Client: A tryptophan on one of the target's helices stands out at this site. The target is an effector-binding domain-containing protein from Actinomycetes, and I have a 64-residue minibinder for it.

Target: MTDGALRLEPLPALRLAQLSGEVDETHEIPAMVDDLLGALNTRLTAAGVPLDGRVVRTYYGRPDGSKIDVAVGTLLDPGAQPVAGLELAELPGEDRAAVVAYQGPVEDVEGAWNALDVALAERGLEARGPYRQVHLEDEEGRRVVELQCPVREAGSACP

Starting binder: VSFFWYFLVQEPLRSLREAFERGDAAADGIYSRLYRRLRRYAETNPAYRERFEAFRAWVRRYFQ

Modelled complex:
Amino acid sequence: MTDGALRLEPLPALRLAQLSGEVDETHEIPAMVDDLLGALNTRLTAAGVPLDGRVVRTYYGRPDGSKIDVAVGTLLDPGAQPVAGLELAELPGEDRAAVVAYQGPVEDVEGAWNALDVALAERGLEARGPYRQVHLEDEEGRRVVELQCPVREAGSACP
Amino acid sequence: VSFFWYFLVQEPLRSLREAFERGDAAADGIYSRLYRRLRRYAETNPAYRERFEAFRAWVRRYFQ
């Protein structure tokens, strides 16, 4: 369980080379991500781009609840050229976001996202944009996943 | 990654409330998707059972 480690901080703008898709239900997300990640890695390899593990997954639920937009991409350095066969995405910087570090198995990250949502509610906050799941390394070279969610003050209570 | 309260519940609830307040027929579709989703969560995760019941009570104010 990720506990009181939630931080409120700004997010940087990101440039990504990515692939995207959409699903109807949340239980379809793991298969979509597996497919997108596999295709991403194949195209990076074909383009001669080293696989450095700096993957960003983004998730966006359409406001009417009809679809979930899913993207999987790799970070691009400033000034790097777009990668053939991949989409160029530019995520804007955010002034205020909830951020949680997660060091468990990536396939079990759903619990950490649920805990983040609970923590937002407890603080009178709500998510206001796409979730970002950013895969990084710490100073010791260990893999770390940051769960990032732009936030705003919660509106009128709904159940 | 499966259960994001924001895009699974918070945004659709806001959209549903606004549609109810406007008398917008789009409310029917939003309600149906959200009801099915929250019922499924409550059936598989006890932590959501009270939220599902609260959602049902909240919606009742608009269908009377």
């Amino acid at each position: 369980m990720t506990d009181g480690a939630l931080r409120l901080e700004p997010l940087p703008a990101l440039r990504l080379a990515q692939l995207s898709g959409e699903v109807d239900e949340t239980h379809e997300i793991p298969a979509m991500v597996d497919d997108l990640l596999g295709a991403l890695n194949t195209r990076l390899t074909a383009a001669g781009v080293p696989l450095d593990g700096r993957v960003v997954r983004t998730y966006y639920g359409r406001p009417d609840g009809s679809k979930i937009d899913v993207a999987v991409g790799t970070l691009l350095d400033p000034g790097a050229q777009p990668v053939a066969g991949l989409e160029l995405a530019e995520l804007p910087g955010e002034d205020r976001a909830a951020v949680v570090a997660y060091q468990g198995p990536v396939e079990d990250v759903e619990g950490a996202w649920n805990a983040l949502d609970v923590a937002l509610a407890e603080r009178g906050l709500e998510a206001r944009g796409p979730y970002r799941q950013v895969h990084l390394e710490d100073e010791e070279g260990r893999r770390v996943v940051e769960l990032q969610c732009p936030v705003r003050e919660a509106g009128s209570a709904c159940p | 990654v499966s259960f994001f309260w924001y895009f699974l519940v918070q945004e659709p609830l806001r959209s549903l409330r606004e549609a109810f307040e406007r008398g917008d027929a789009a409310a029917d579709g939003i309600y149906s998707r959200l009801y099915r989703r929250l019922r499924r969560y409550a059936e598989t995760n006890p932590a959501y059972r009270e939220r599902f019941e609260a959602f049902r009570a909240w919606v009742r104010r608009y269908f009377q």

Consultant: That is Trp113. Every structure and outcome here comes from prediction, with nothing measured at the bench. Swaps are always in the binder, and the residues it contacts are the target's.

Client: What about W5I/Q10Y? Trp5 lies against Asp117 and hydrogen-bonds to it through its backbone, and Gln10 grazes Glu126. The candidate also has W58V, where Trp58 rests on Cys158 and Pro159.

Consultant: It is expected to make no real difference, so the start stays. Ile5 keeps the bond, which needs no particular side chain. Val58 loses contact, but Tyr10 reaches Pro159, perhaps compensating.

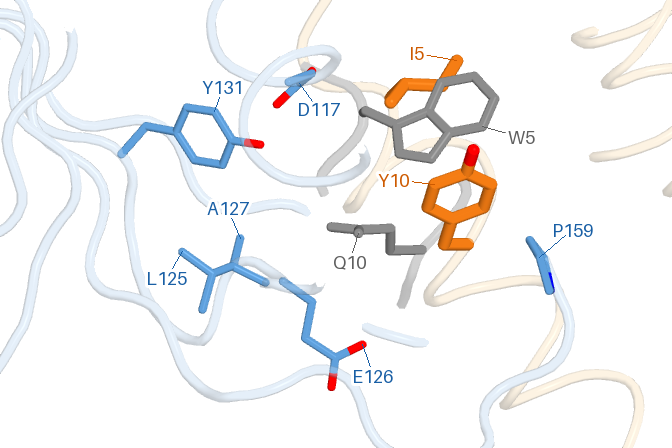
W5I/Q10Y near Asp117, Glu126 and Pro159, with old side chains gray, new ones orange and target residues blue. In every panel, a dashed line is a polar contact in that particular model; the text counts only contacts that most of the models share.

Client: And F4L/Q10R? Phe4 sits against Tyr59, Trp113 and Tyr131, while Gln10 only brushes Glu126.

Consultant: This pair is expected to help, and becomes the best design so far. Leu4 moves to Thr26, and the binder's Phe3 takes over at Trp113 and Tyr131. Arg10 forms a salt bridge with Asp117 and bonds to Ala127's backbone. A positive charge plausibly suits this acidic patch, though neither swap is isolated.

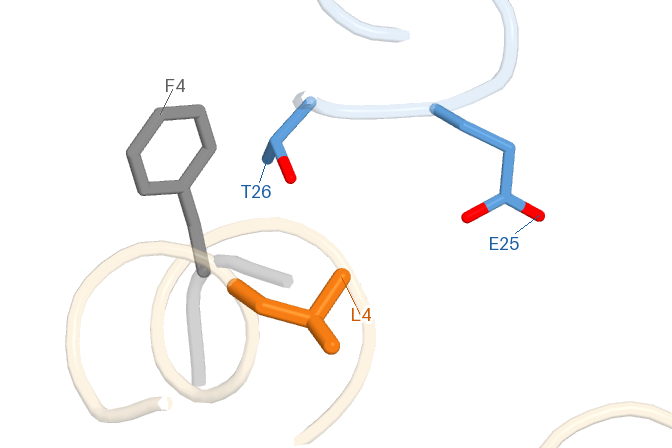
F4L near Glu25 and Thr26, with the old binder laid onto the new pose.

Client: From there, Y6L/L8I/L13V? Tyr6 contacts Arg128, Tyr131 and Gly129's backbone, Leu8 meets Glu25 and Ile68, and Leu13 skims Cys158 and Pro159.

Consultant: The prediction is about level, and nothing is kept. Leu6 finds Trp113, Asp117 and Tyr131, Ile8 meets Thr26 and Ile68, and Val13 has no lasting partner. It looks like an even trade of contacts.

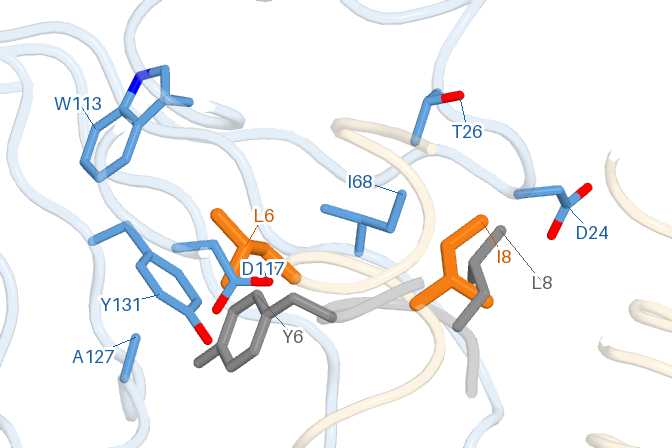
Y6L/L8I near Thr26, Ile68, Trp113, Asp117 and Tyr131.

Client: How does L8F/T44R fare? Leu8 touches Glu25 and Ile68, and Thr44 has no regular contact.

Consultant: It is expected neither to help nor to hurt, so it is set aside. Phe8 spreads across Asp24, Glu25, Thr26 and Ile68, and Arg44 just reaches His27. This pose seems to accommodate the ring without profiting from it.

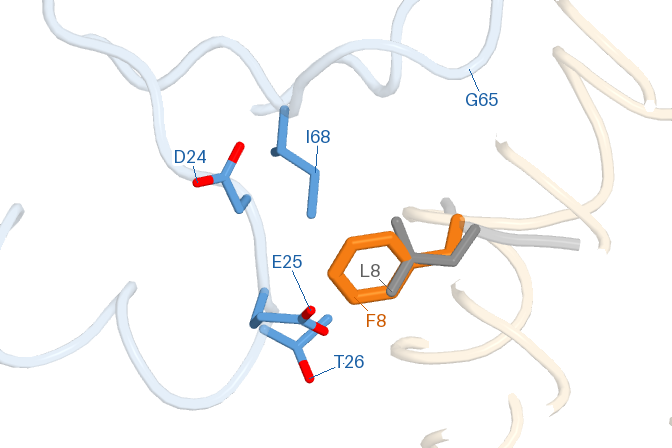
L8F near Asp24, Glu25, Thr26 and Ile68.

Client: Consider F3V/R14W/R33T. Phe3 touches Thr26, Ile29, Glu110, Trp113, Asn114 and Tyr131. Arg14 sits against the like-charged Arg152, and Arg33 bonds to Asp64's backbone.

Consultant: Again little change is expected, and we keep what we had. The binder shifts, leaving Val3 at Trp113 and Asn114, Trp14 at Arg128 and Thr33 at Gly65. Its Glu11 trades a salt bridge with Arg152 for one with Arg128, which may cushion the losses.

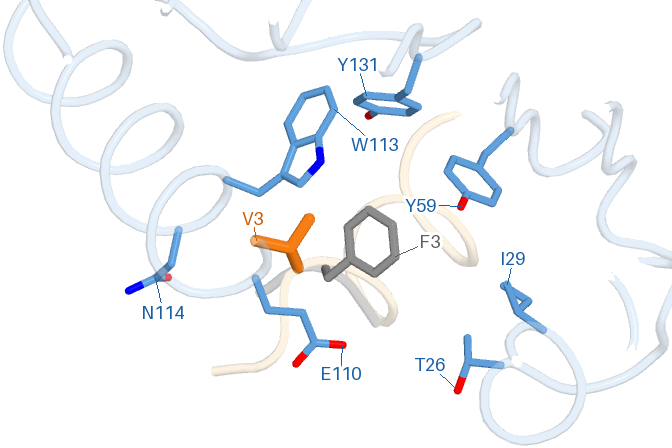
F3V near Ile29, Glu110, Trp113, Asn114 and Tyr131.

Client: What of P12R/L13K/R17G? Pro12 nestles against Asp64 and Gly65, Leu13 grazes Cys158 and Pro159, and Arg17 touches Cys158.

Consultant: Expect these to hurt badly, so they are dropped. The binder cannot be placed reliably, leaving no contacts to read. A long arginine may fit the target's loop poorly, and glycine could loosen the binder's first helix.

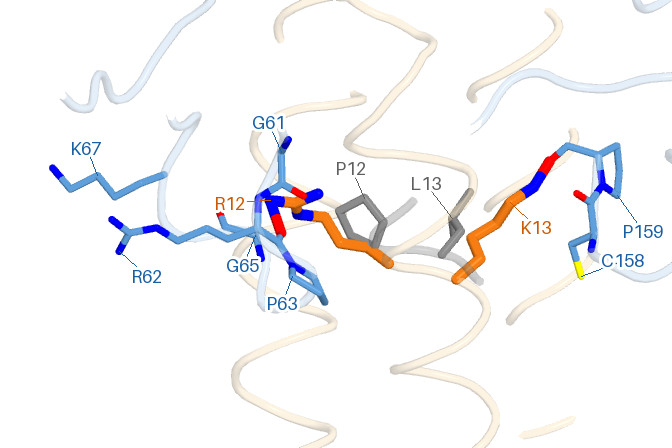
P12R/L13K near Pro63, Gly65, Cys158 and Pro159.

Client: And R14S/R37V/F55L? Arg14 adjoins Arg152, Arg37 bonds to Gly65's backbone, and Phe55 brushes Pro159.

Consultant: This candidate is expected to hurt and is not kept. Ser14 hydrogen-bonds to Arg152, Val37 loses contact, and Leu55 still brushes Pro159. The pose shifts, pulling the binder's Phe3 from Trp113, Asn114 and Tyr131. Relieving the charge repulsion apparently cannot pay for that.

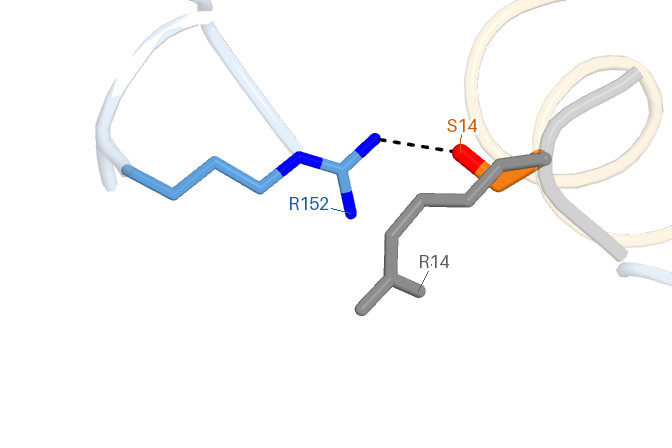
R14S beside Arg152.

Client: Take E11A/I30E/A54V. Glu11 forms a salt bridge with Arg152, Ile30 leans on Asp64, and Ala54 lightly touches Pro159.

Consultant: They are expected to hurt severely and are discarded. No dependable binding position emerges. Alanine cannot make the salt bridge, and Glu30 would bring an acid toward Asp64, so either might be responsible.

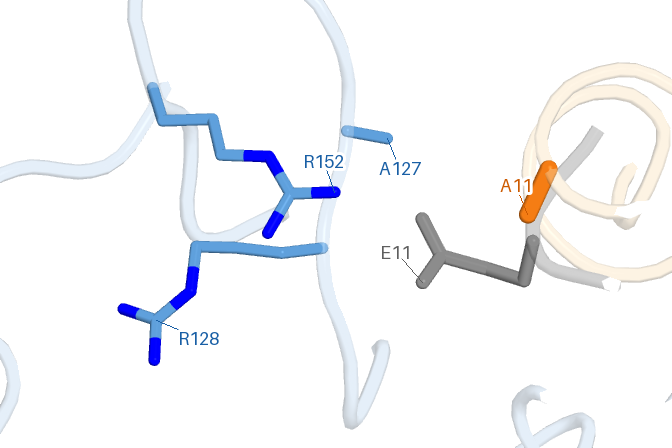
E11A near Ala127, Arg128 and Arg152.

Client: How about P12K/L13F/Y41F? Pro12 meets Asp64 and Gly65, Leu13 skims Cys158 and Pro159, and Tyr41 hydrogen-bonds to Glu25.

Consultant: A large loss is predicted, with the binder's placement uncertain, so none is kept. This is another long, positive replacement for Pro12, suggesting that the loop prefers something compact. But Leu13 changes in both candidates, and Phe41 lacks tyrosine's hydroxyl.

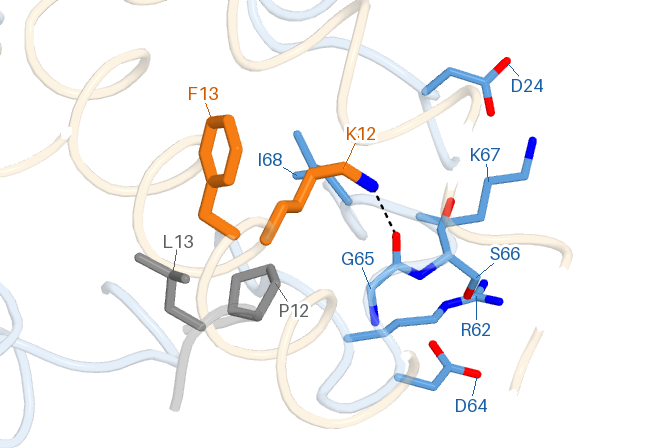
P12K/L13F near Asp64, Gly65 and Ser66.

Client: What happens with V9Y/A19L/T44R? None of Val9, Ala19 and Thr44 holds a steady contact.

Consultant: These are expected to help greatly, giving a new best design so far. Tyr9 lies against Thr26, Leu19 stays off the target, and Arg44 grazes His27. The binder resettles: its Phe3 leaves Trp113 and Tyr131 and makes a backbone bond to Thr26, while its Leu4 makes one to Asn114. Tyr9 may encourage this arrangement, since T44R brought no gain alongside L8F, but Leu19 could contribute indirectly.

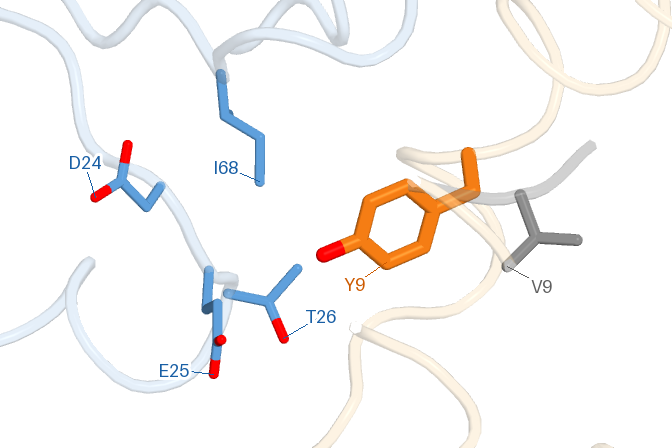
V9Y near Asp24, Glu25, Thr26 and Ile68.

Client: On that design, Y6F/R14M/S15G? Tyr6 bonds to Pro159's backbone and Ser15 to Pro63's. Arg14, still beside Arg152, now forms a salt bridge with Glu126 and bonds to Ala127's backbone.

Consultant: The trio is expected to hurt sharply and is dropped. No trustworthy complex is modelled. Each swap removes a polar side-chain group, so the combined loss is a likely cause. Positions 6 and 14 tolerated change in the earlier pose.

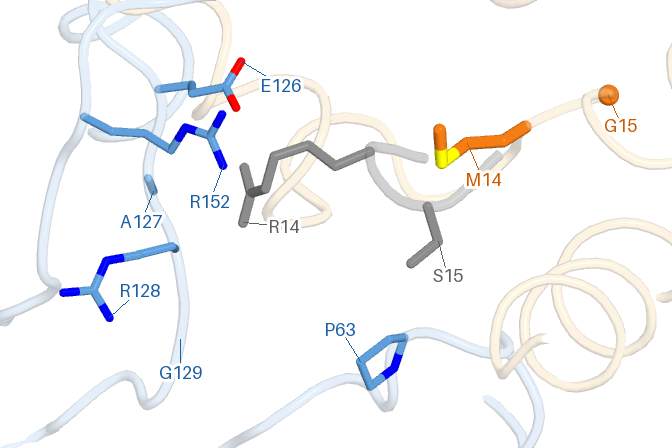
R14M/S15G near Pro63, Glu126 and Arg152, with the variant laid onto the earlier design's pose.

Client: And R17K/R37N/R61F? Arg17 pairs with Glu126, contacts Ser156 and Cys158, and sits near Arg152. Arg37 touches Glu25 and bonds to the backbones of Asp24, Gly65 and Ser66. Arg61 brushes Ala157.

Consultant: The swaps are expected to help, and this becomes the best design so far. Lys17 hydrogen-bonds to Ser156, Asn37 rests against Glu25, and Phe61 makes no lasting contact. The binder's Arg10 and Trp58 gain bonds to the backbones of Cys158 and Ser156, respectively. Less positive charge beside Arg152 may contribute, but with so many bonds lost, the contacts explain this only partly.

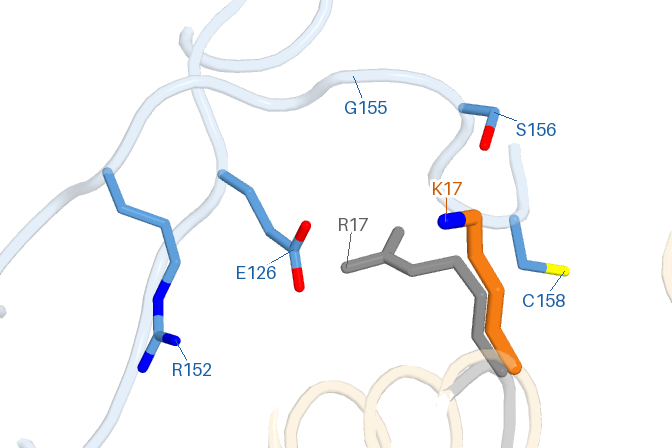
R17K near Glu126, Arg152, Ser156 and Cys158.

Client: From there, L8F/N37K? Leu8 now sits among Thr26, Tyr59 and Tyr131, and Asn37 touches Glu25.

Consultant: That is expected to hurt considerably, so both swaps go. Phe8 adds Ile29 and Ile68, and Lys37 bonds to the backbones of Asp24 and Gly65. Yet binder residues 3 to 5 lose backbone bonds to Thr26 and Asn114. The ring, tolerated in the earlier pose, may now displace that segment.

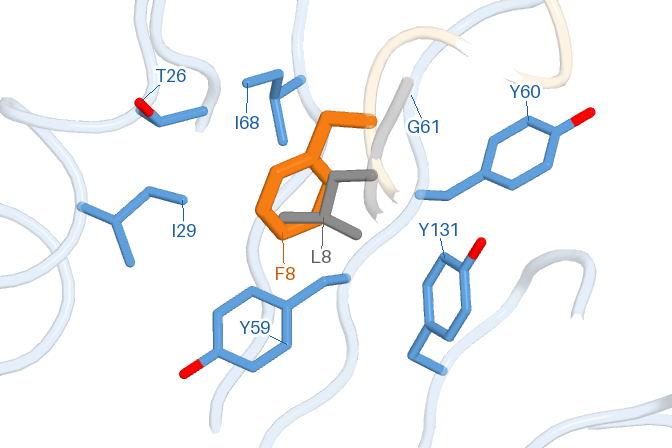
L8F near Thr26, Ile29, Tyr59, Ile68 and Tyr131.

Client: What about Y6L/L8F/I30V? Tyr6 bonds to Asn114 and Pro159, Leu8 contacts Thr26, Tyr59 and Tyr131, and Ile30 meets Asp64.

Consultant: The predicted drop is steep, and nothing carries forward. Leu6 loses contact, Phe8 keeps only Thr26, and Val30 stays at Asp64. The binder's Phe3 and Trp5 again release their bonds to Thr26. Either the added ring or the missing Tyr6 hydroxyl could unsettle them.

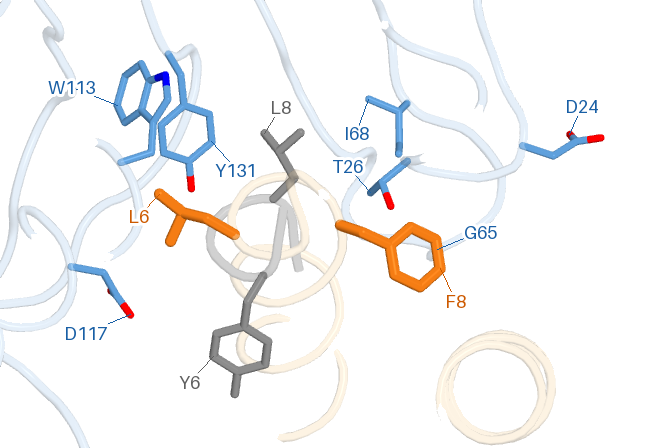
L8F/Y6L near Thr26, Ile68, Trp113 and Tyr131.

Client: And Y6L/F7N/I30V? Tyr6 and Ile30 start as before, and Phe7 lies against Trp113, Asp117 and Tyr131, with a backbone bond to Tyr131.

Consultant: This too is expected to hurt a great deal and is set aside. Leu6 touches Asp117, Asn7 retains only Tyr131, and Val30 remains at Asp64. Backbone bonds to Thr26 and Asn114 disappear even with Leu8 intact. Small, polar asparagine probably covers the aromatic patch poorly, though the other swaps may share the blame.

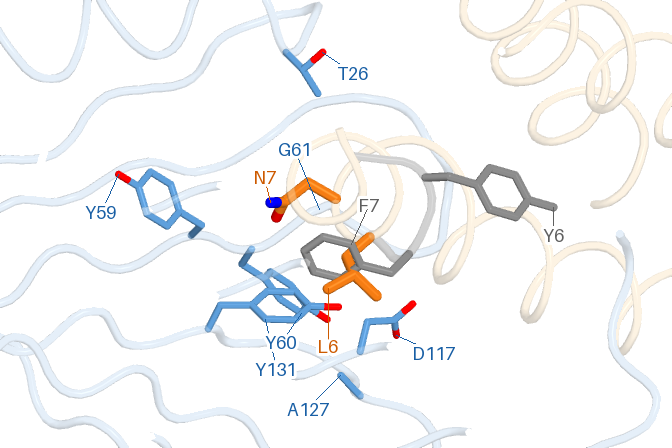
F7N/Y6L near Tyr59, Asp117 and Tyr131, with the old binder laid onto the new pose.

Client: How does L8F/P12N do? Leu8 contacts Thr26, Tyr59 and Tyr131, and Pro12 rests on Pro63 and Gly65.

Consultant: It is expected to hurt heavily and is not adopted. Phe8 reaches toward Tyr60, Gly61 and Ile68, and Asn12 bonds to Pro63's backbone. The same bonds to Thr26 and Asn114 vanish. Phe8 is a recurring suspect in this pose, though it never appears alone.

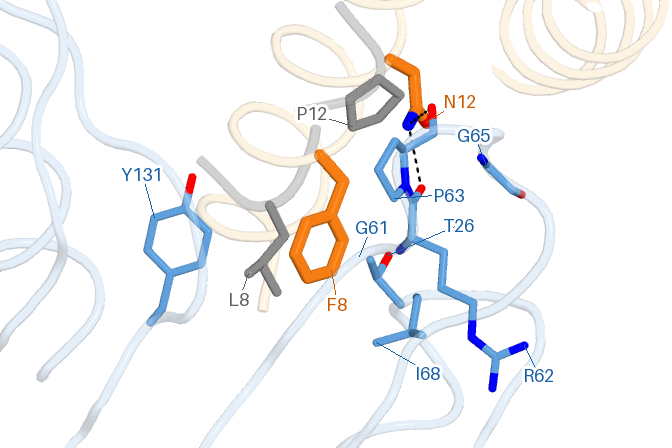
L8F/P12N near Thr26, Gly61, Pro63 and Ile68.

Client: Which design is best overall?

Consultant: The one carrying F4L/V9Y/Q10R/R17K/A19L/R37N/T44R/R61F. It is predicted to bind far better than the start, with a confidently modelled interface.

Its sequence: VSFLWYFLYREPLRSLKELFERGDAAADGIYSRLYRNLRRYAERNPAYRERFEAFRAWVRFYFQ

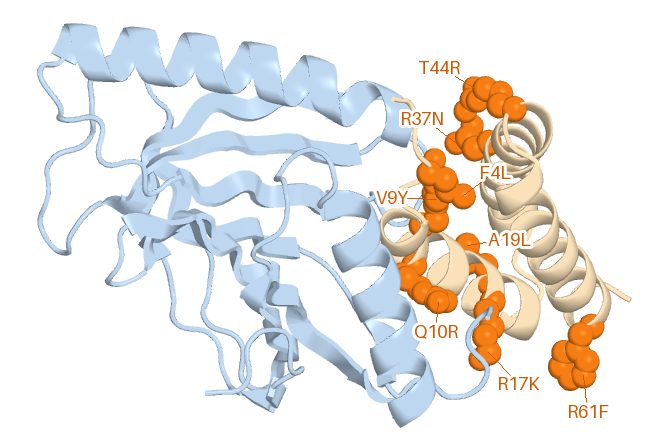
The whole final complex, with the target pale blue, the binder pale orange and side chains that differ from the start as orange spheres.

Client: So what does this target want?

Consultant: The predictions favor a binder whose residues 3 to 6 make backbone bonds to the target's Thr26 and Asn114. Nonpolar side chains cover the aromatic patch, with binder Trp5 at Tyr59, Phe7 at Trp113 and Tyr131, and Leu8 at Tyr59 and Tyr131. The binder's Tyr9 adds a ring against Thr26.

Around that, they favor complementary charges: binder Arg10 with Asp117, Glu11 with Arg152, Arg14 with Glu126, and Arg40 and Arg44 with Glu25. The binder's compact Pro12 and hydrogen-bonding Ser15 suit the Pro63 loop, while its Tyr6, Lys17 and Trp58 hold the target's tail.

In this pose, the predictions argue against enlarging Leu8, shrinking Phe7, replacing Pro12 or stripping the first helix of its polar contacts. Because swaps come in groups, each position's role remains an inference.